# Nanobody replacements against a bacterial DUF6841 protein

The target was a bacterial DUF6841 domain-containing protein, possibly one domain of a longer chain. Its site lay where a helix and the loop following it met several strands, presenting aromatic side chains, exposed backbone and a few charges.

Target sequence: MTTEAELAAWVREYSDHFGFSYHAKDPTMMRPYCHVPALGIGGGQVNLISTVEQSDARWAAAHAGLPDDYDHSVLHTVDVTFTSPTAAYVTVNCGRYNKAGEEYVNFDASYVVAQVEEGWRITAWIGHR

Starting nanobody sequence: QVQLQESGGGLVQPGGSLRLSCAASGSISDINIMGWYRQTPGNQRELVATINSGGSTNYADSLKGRFTISRENAENTVYLQMNSLKPEDTAIYYCKYIAIYGDFFLSDYWGQGTQVTVSS

Predicted starting complex, target first:
């Protein structure tokens, strides 16, 4: 059974991999963290991600939205609420840092995560705006 | 919601120039990507150019040097300067706005399109 501390560590690994995938110019590095199908929810929209290709394209767009001097992200807090032994709601506060070491953006996000046969996967991304 | 209004299309002779503009209004996100795509009959929309809210640009390789994308953040407007136009540039040009919220959530918005026709 996964503990809160173990799942929080996995979510921090996911956040680190976003940075790694950007610097490697390889959005497919995010695949081990992402379920297909999945939902993106926020801004009054519900977006279905129904193929691996759509998922890769969304990570590529997320990379394209970063400033040229983006360096890494830090999850300042990770709050885990299990709804069952294999499903959880996770809320994070994230800071993004540039190469000068400055936090240039801070945001909250929530995820619905599930443990499937291959391990934990994010099934929904929920924006707080 | 984001609404997009394109303008600046029309008929032009080969070698001529046009400047397209696209104004975004509504619930504008602080972080976004704006850009232009084009479509000919029977084909999928293809990338022309994008520019993020920080000013970083990306161009389709075949169009770099002839087309220049720019933006005015105070008015949430993106421009496409098209020079040395050729008949093969004839297409419907669509503005695209990608609102970015948090780490992965993205909302795509498209304009109605503006026709560019290059003919002698």
């Amino acid at each position: 059974m996964t503990t809160e501390a173990e799942l929080a560590a996995w979510v921090r690994e996911y956040s680190d991999h976003f940075g790694f995938s950007y610097h490697a110019k390889d959005p497919t590095m995010m695949r081990p963290y992402c379920h297909v199908p999945a939902l993106g929810i926020g801004g009054g929209q519900v977006n279905l991600i129904s193929t691996v290709e759509q998922s890769d394209a969304r990570w590529a767009a997320a990379h394209a939205g970063l400033p040229d001097d983006y360096d890494h992200s830090v999850l300042h807090t990770v709050d885990v609420t299990f709804t069952s032994p294999t499903a959880a709601y996770v809320t994070v506060n994230c800071g993004r840092y540039n190469k000068a070491g400055e936090e240039y953006v801070n945001f909250d996000a929530s995820y619905v995560v599930a443990q499937v046969e291959e391990g934990w996967r994010i099934t929904a991304w929920i924006g707080h705006r | 919601q984001v609404q997009l209004q394109e303008s600046g299309g029309g008929l032009v002779q080969p070698g001529g120039s046009l400047r397209l503009s696209c104004a975004a209004s509504g619930s504008i996100s602080d972080i976004n990507i704006m850009g232009w795509y084009r479509q000919t009959p029977g084909n999928q929309r293809e990338l022309v150019a994008t520019i993020n809210s920080g000013g970083s640009t990306n161009y389709a390789d075949s169009l770099k040097g002839r087309f220049t994308i720019s933006r005015e953040n105070a008015e949430n407007t993106v421009y496409l300067q098209m020079n040395s136009l050729k008949p093969e540039d004839t297409a419907i040009y669509y503005c695209k706005y990608i609102a970015i919220y948090g780490d992965f959530f993205l909302s795509d918005y498209w304009g109605q399109g503006t026709q560019v026709t290059v003919s002698s």

Every structure and binding outcome here came from computational prediction, and nothing was measured in an assay. Numbering runs sequentially along each chain and follows no antibody scheme.

The nanobody approached mainly through CDR3, while CDR1 and CDR2 met the end of the helix and the adjoining loop. Each trial modified the incumbent, the best design up to that point, and was compared with it.

## Trial 1: D103F

The binder's Asp103, in CDR3, hydrogen-bonded to target Tyr14 and Tyr111 and lay against Phe107. For D103F, the predicted outcome was a loss of affinity. No reliable pose emerged. Phenylalanine might seem suited to aromatic neighbours, but it probably added too much bulk while removing the hydrogen-bond acceptors.

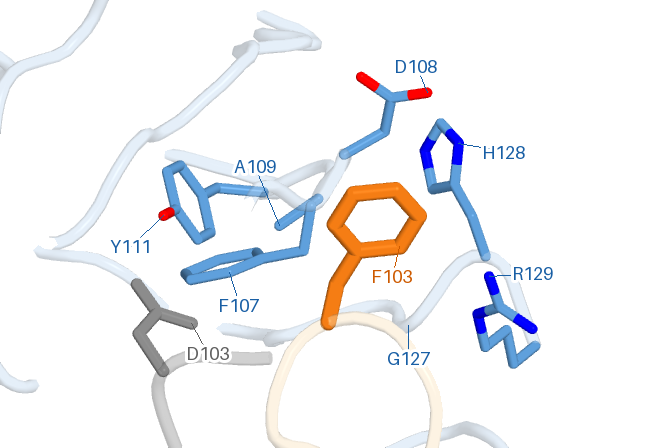
D103F laid onto the earlier pose near target Phe107, Tyr111 and Arg129, with the old side chain gray, the new one orange and target residues blue. Each close-up shows one of several predicted models, with close polar atoms joined by dashes; a bond that most other predictions lack is treated as absent in the text.

## Trial 2: F104L and L106F

In CDR3, Phe104 sat among target Ile49, Arg58, Trp59 and Trp125. Its neighbour Leu106 rested on target Arg58 and Ala61, with backbone hydrogen bonds to Asn47 and Arg58. In the F104L/L106F variant, predicted recognition of the target was essentially intact, and the incumbent stayed.

Leu104 lost only target Ile49, and Phe106 only the hydrogen bond to Arg58. Both positions appeared to tolerate another hydrophobic side chain, although one replacement could have offset the other.

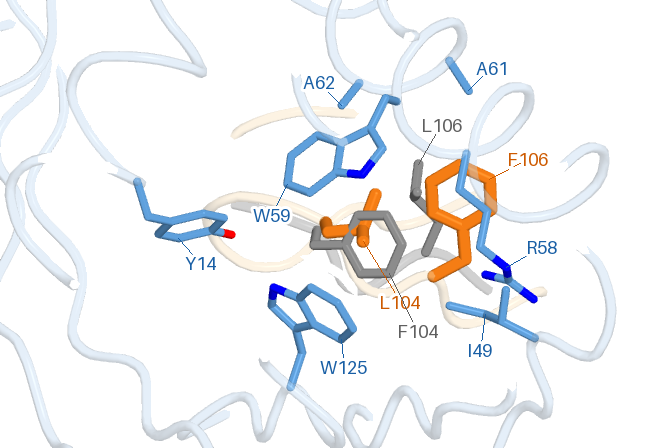
F104L and L106F beside target Ile49, Arg58, Trp59, Ala61 and Trp125.

## Trial 3: F104P

Here proline replaced the binder's Phe104, the ring lodged by the target's two tryptophans. Following F104P, predicted binding was reduced, and the model could not settle on a pose. Proline probably reached too little of this hydrophobic pocket and may also have distorted the loop.

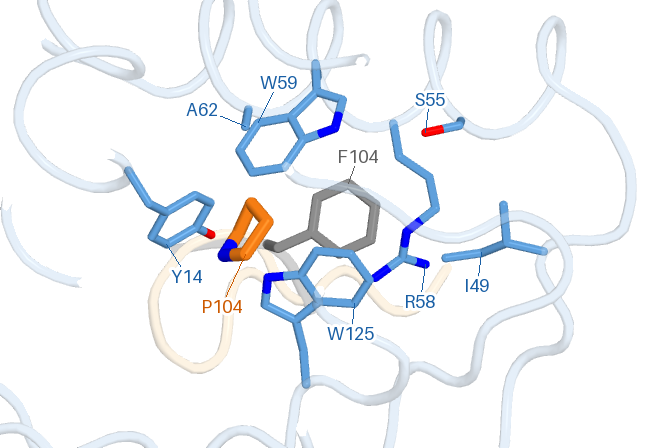
F104P with target Ile49, Arg58, Trp59 and Trp125.

## Trial 4: I33N

Ile33, in CDR1, covered target Ala64 and Gly65 at the end of the helix. The computed result of I33N was lower affinity, with no dependable placement of the binder. Such small residues leave a flat patch that likely suited a nonpolar cover better than an amide needing hydrogen-bond partners.

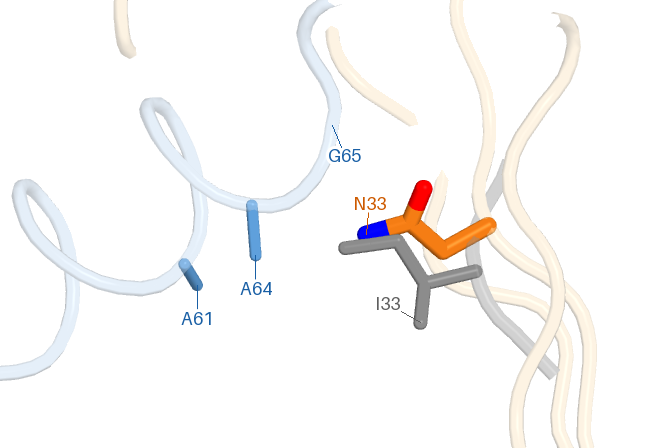
I33N next to target Ala61, Ala64 and Gly65.

## Trial 5: F105E

The binder's Phe105, in CDR3, lay along target Gly40, Ile41, Gly42 and Gln45. In the F105E variant, modelled recognition was better, and it became the incumbent.

Glu105 lay instead against the target strand bearing Trp125, Ile126 and Gly127. The binder's Asp103 gave up target Phe107 and Tyr111 but gained contact with Trp59 and a salt bridge to Arg96. The backbone of binder Phe104 also found a hydrogen bond to target Arg58. Since the glutamate made no salt bridge itself, the benefit may have come from reseating the loop.

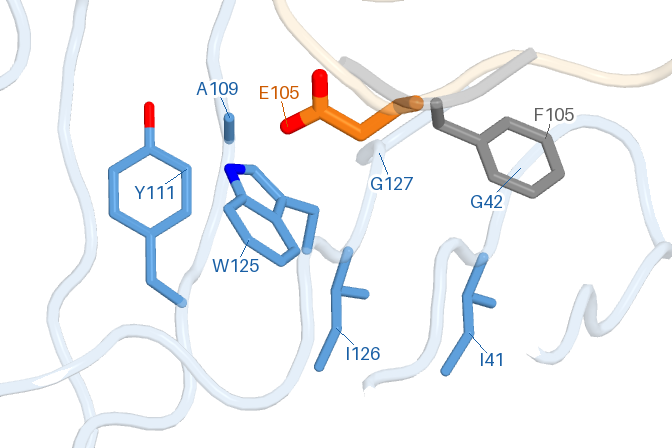
F105E among target Ile41, Gly42, Trp125, Ile126 and Gly127.

## Trial 6: Y101E

Tyr101 of CDR3 now rested against target Gly42, Gly43 and Arg129. Following Y101E, binding was predicted to weaken. Glu101 touched target Gly127 and Arg129 but left the two earlier glycines and formed no salt bridge. A broad ring probably covered that exposed backbone better than a carboxylate could.

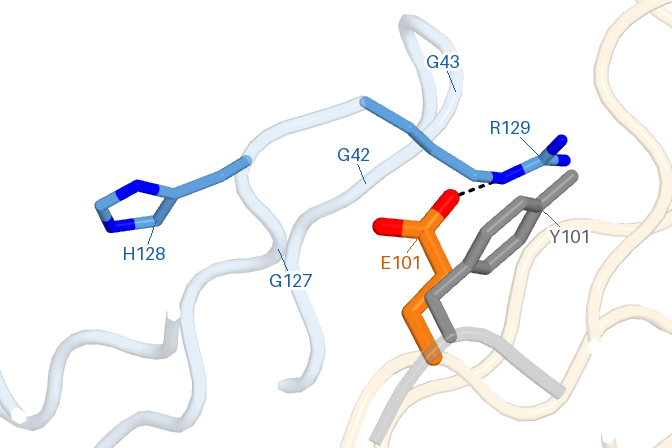
Y101E near target Gly42, Gly43, Gly127 and Arg129.

## Trial 7: F104E

In the incumbent, Phe104 contacted target Ile49, Ser55, Arg58, Trp59 and Trp125. For F104E, the prediction was a large loss of affinity, and no credible pose was found. The nearby arginine apparently could not compensate for placing a charge among hydrophobic side chains.

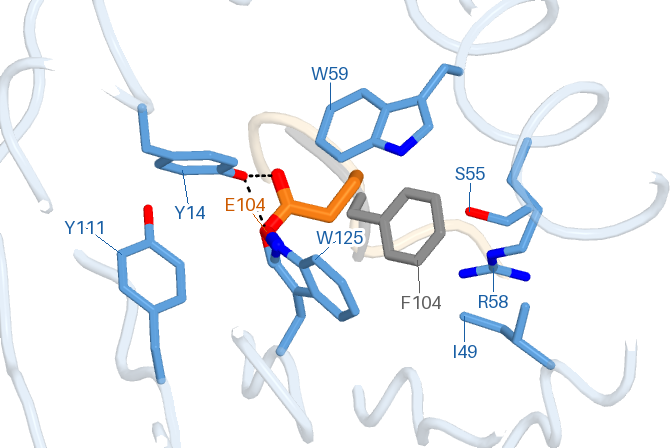
F104E amid target Ile49, Ser55, Arg58, Trp59 and Trp125.

## Trial 8: D30R

Asp30, in CDR1, only grazed target Arg129. The D30R variant was predicted to recognize the target better and took over as incumbent, carrying Glu105 with it. Arg30 hydrogen-bonded to the backbone of target Tyr104. Its length and donor groups plausibly let it reach a carbonyl that aspartate could not use.

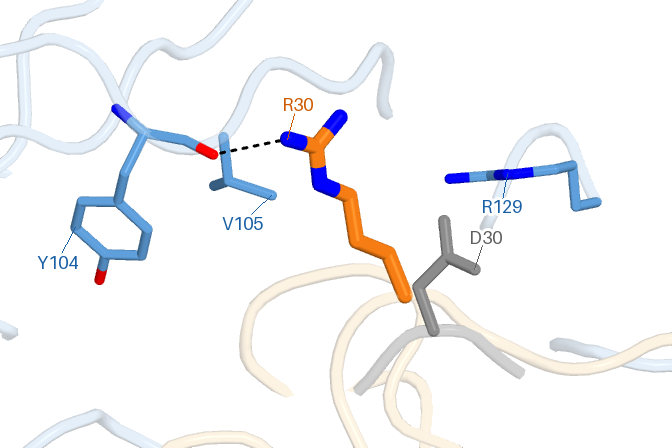
D30R with target Tyr104, Val105 and Arg129.

## Trial 9: S107G

The binder's Ser107, in CDR3, hydrogen-bonded to the backbone of target Gly42 and to Gln45, against which it also lay. Following S107G, computed binding was reduced.

Gly107 merely brushed target Gln45, Asn47 and Arg58. Binder Asp108 gained a salt bridge to that arginine, while Phe104 lost its backbone hydrogen bond to it. The new charge pair apparently did not make up for the lost hydrogen bonds and a likely looser loop.

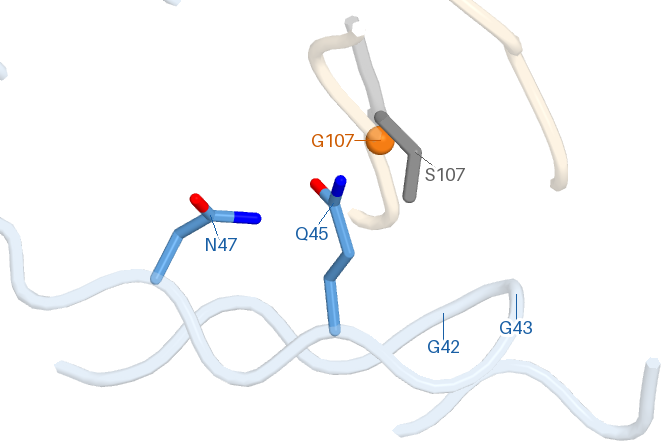
S107G beside target Gly42, Gln45 and Asn47.

## Trial 10: E105G

This replacement removed the binder's Glu105 side chain from target Trp125, Ile126 and Gly127. The predicted outcome of E105G was a steep drop in affinity.

Gly105 kept no stable contact. Binder Asp103 returned to target Tyr111 but lost Trp59 and the Arg96 salt bridge. In CDR1, Ile31 left target Val105 and Ile33 gained Ala61. These shifts suggested that the glutamate helped position the binder well beyond its own contacts.

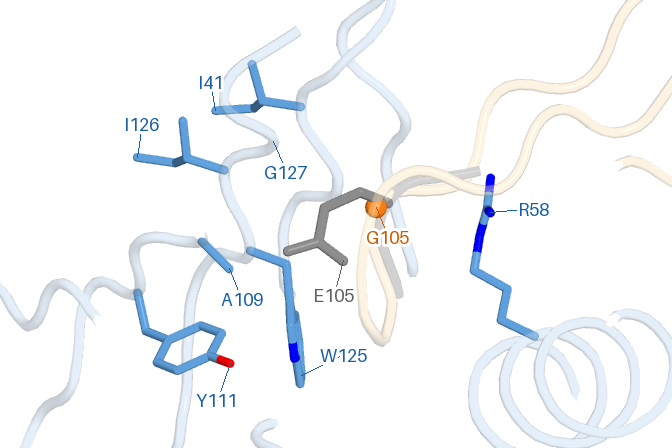
E105G near target Ile41, Trp125, Ile126 and Gly127.

## Trial 11: E105R

The binder's Glu105, lying along the target's Trp125 strand, was next exchanged for arginine. In the E105R variant, predicted recognition was far poorer, with no trustworthy pose. A long side chain alone was evidently insufficient. Arginine may have been too large, or its charge unwelcome at a site already holding several arginines.

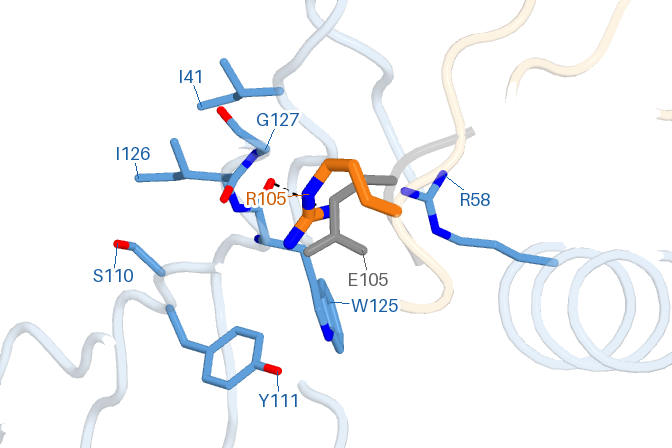
E105R with target Ile41, Arg58, Trp125, Ile126 and Gly127.

## Trial 12: N52V

Asn52, in CDR2, hydrogen-bonded to the backbone of target Ala64 and Leu66, where the helix gave way to a loop. Following N52V, predicted binding fell sharply and the pose became uncertain. Carbonyls at a helix end lack their usual partners, and valine's side chain could not supply the donor that asparagine presumably had.

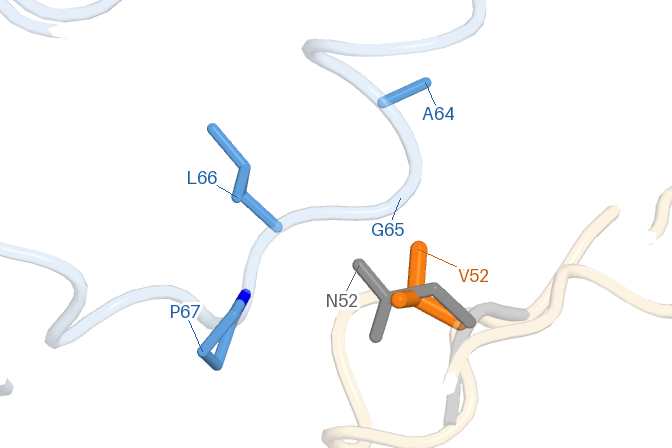
N52V laid onto the earlier pose beside target Ala64, Gly65, Leu66 and Pro67.

## Trial 13: Y101S and F104M

The binder's Tyr101 covered target Gly42, Gly43 and Arg129, while its Phe104 filled the pocket by Trp59 and Trp125. For Y101S with F104M, the model predicted a large loss of affinity.

The binder adopted a different pose, with Ser101 at target Ala62 and Met104 against Gly40, Trp125, Ile126 and Gly127. Removing both rings probably cost the loop its register, though neither replacement could be blamed alone.

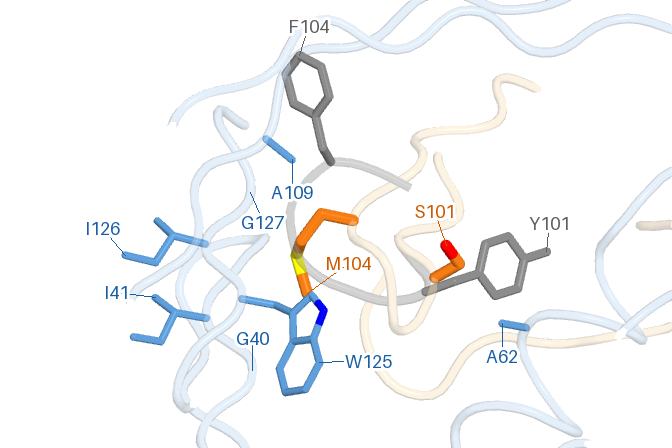
Y101S and F104M, with the old binder laid onto the new pose, near target Gly40, Ala62, Trp125 and Gly127.

## Trial 14: F104D

Aspartate was then tried in place of the binder's Phe104, between target Ile49, Arg58 and the tryptophans. Modelled recognition by the F104D variant was much poorer, and no convincing complex formed. As with glutamate, the likely cause was a buried charge together with lost hydrophobic contact.

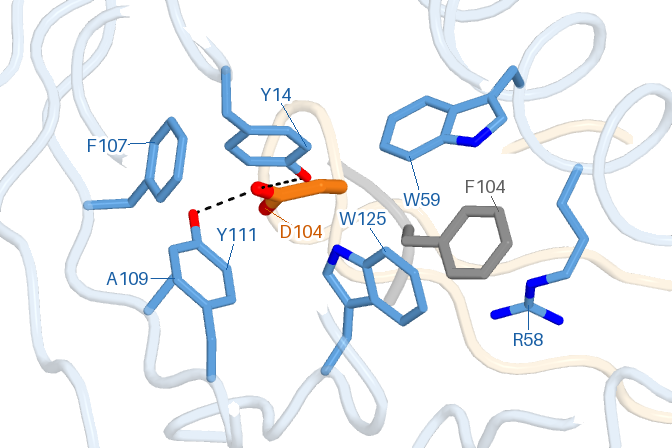
F104D among target Tyr14, Arg58, Trp59 and Trp125.

## Trial 15: L106I and S107N

The binder's Leu106 leaned on target Arg58 and Ala61, and its Ser107 hydrogen-bonded to Gly42 and Gln45. Following L106I and S107N, predicted binding was enhanced, and this variant became the incumbent.

Ile106 kept the backbone hydrogen bonds to target Asn47 and Arg58 and extended its contacts to Ala62. Asn107 retained the bond to target Gly42 and traded the one to Gln45 for one to Asn47. Binder Tyr109 now hydrogen-bonded to target Gln45, which Asp108 released. Binder Asp103 regained its bond to target Tyr111, and Glu105 reached Ile41. The whole loop seemed to fit more closely, but the credit could not be divided between the replacements.

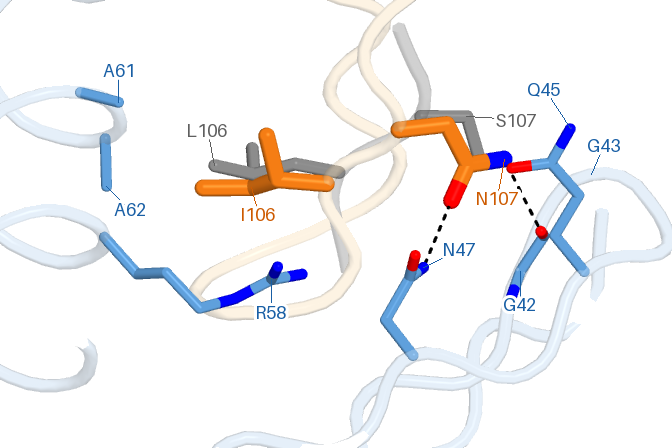
L106I and S107N beside target Gly42, Gln45, Asn47, Arg58, Ala61 and Ala62.

## Trial 16: D103Y and I106A

The binder's Asp103 hydrogen-bonded to target Tyr14 and Tyr111, touched Trp59 and paired with Arg96. Its Ile106 lay on target Arg58, Ala61 and Ala62. For D103Y with I106A, the predicted outcome was a severe loss of affinity, without a reliable pose. Tyrosine removed the charge and alanine much of the surface facing the helix, so either or both could have been responsible.

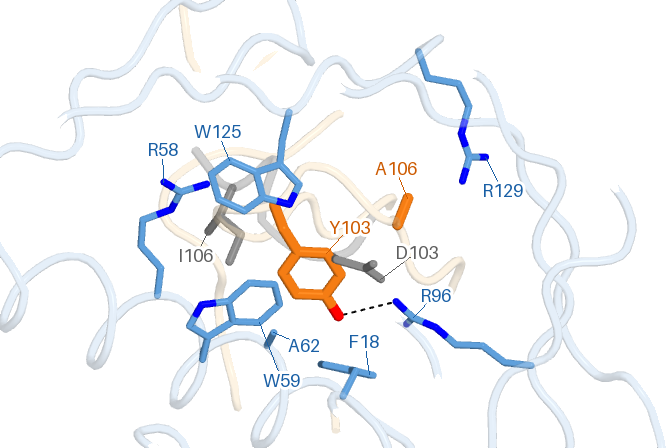
D103Y and I106A with target Arg58, Trp59, Ala62 and Arg96.

## The resulting design

The best design carried D30R, F105E, L106I and S107N. It was predicted to bind far better than the starting nanobody, and its interface was modelled with confidence.

Final nanobody sequence: QVQLQESGGGLVQPGGSLRLSCAASGSISRINIMGWYRQTPGNQRELVATINSGGSTNYADSLKGRFTISRENAENTVYLQMNSLKPEDTAIYYCKYIAIYGDFEINDYWGQGTQVTVSS

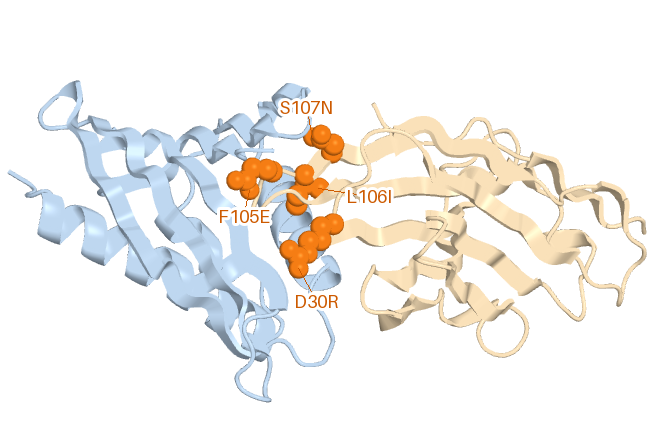
The whole final complex, with the target pale blue, the binder pale orange and side chains that differ from the start as orange spheres.

## What this target wants from a binder

The predictions favored a CDR3 that placed acidic and hydrophobic side chains side by side. Binder position 103 did best as aspartate, engaging target Tyr14, Tyr111 and Arg96. Position 104 needed a sizeable hydrophobe by target Trp59 and Trp125, with phenylalanine retained and leucine tolerated in one pairing. Position 105 preferred glutamate along the target's Trp125 strand to phenylalanine, glycine or arginine. Around this core, the models favored tyrosine at binder position 101, a hydrophobe such as isoleucine at 106 and a small hydrogen-bonding side chain such as asparagine at 107.

Outside CDR3, they favored binder Arg30 and Asn52 reaching the target's backbone, with Ile33 covering the helix end. The predictions argued against aromatics at binder position 103, acids or proline at 104, glutamate at 101 and glycine at 105 or 107. They also disfavored a polar amide at 33 and a nonpolar side chain at 52.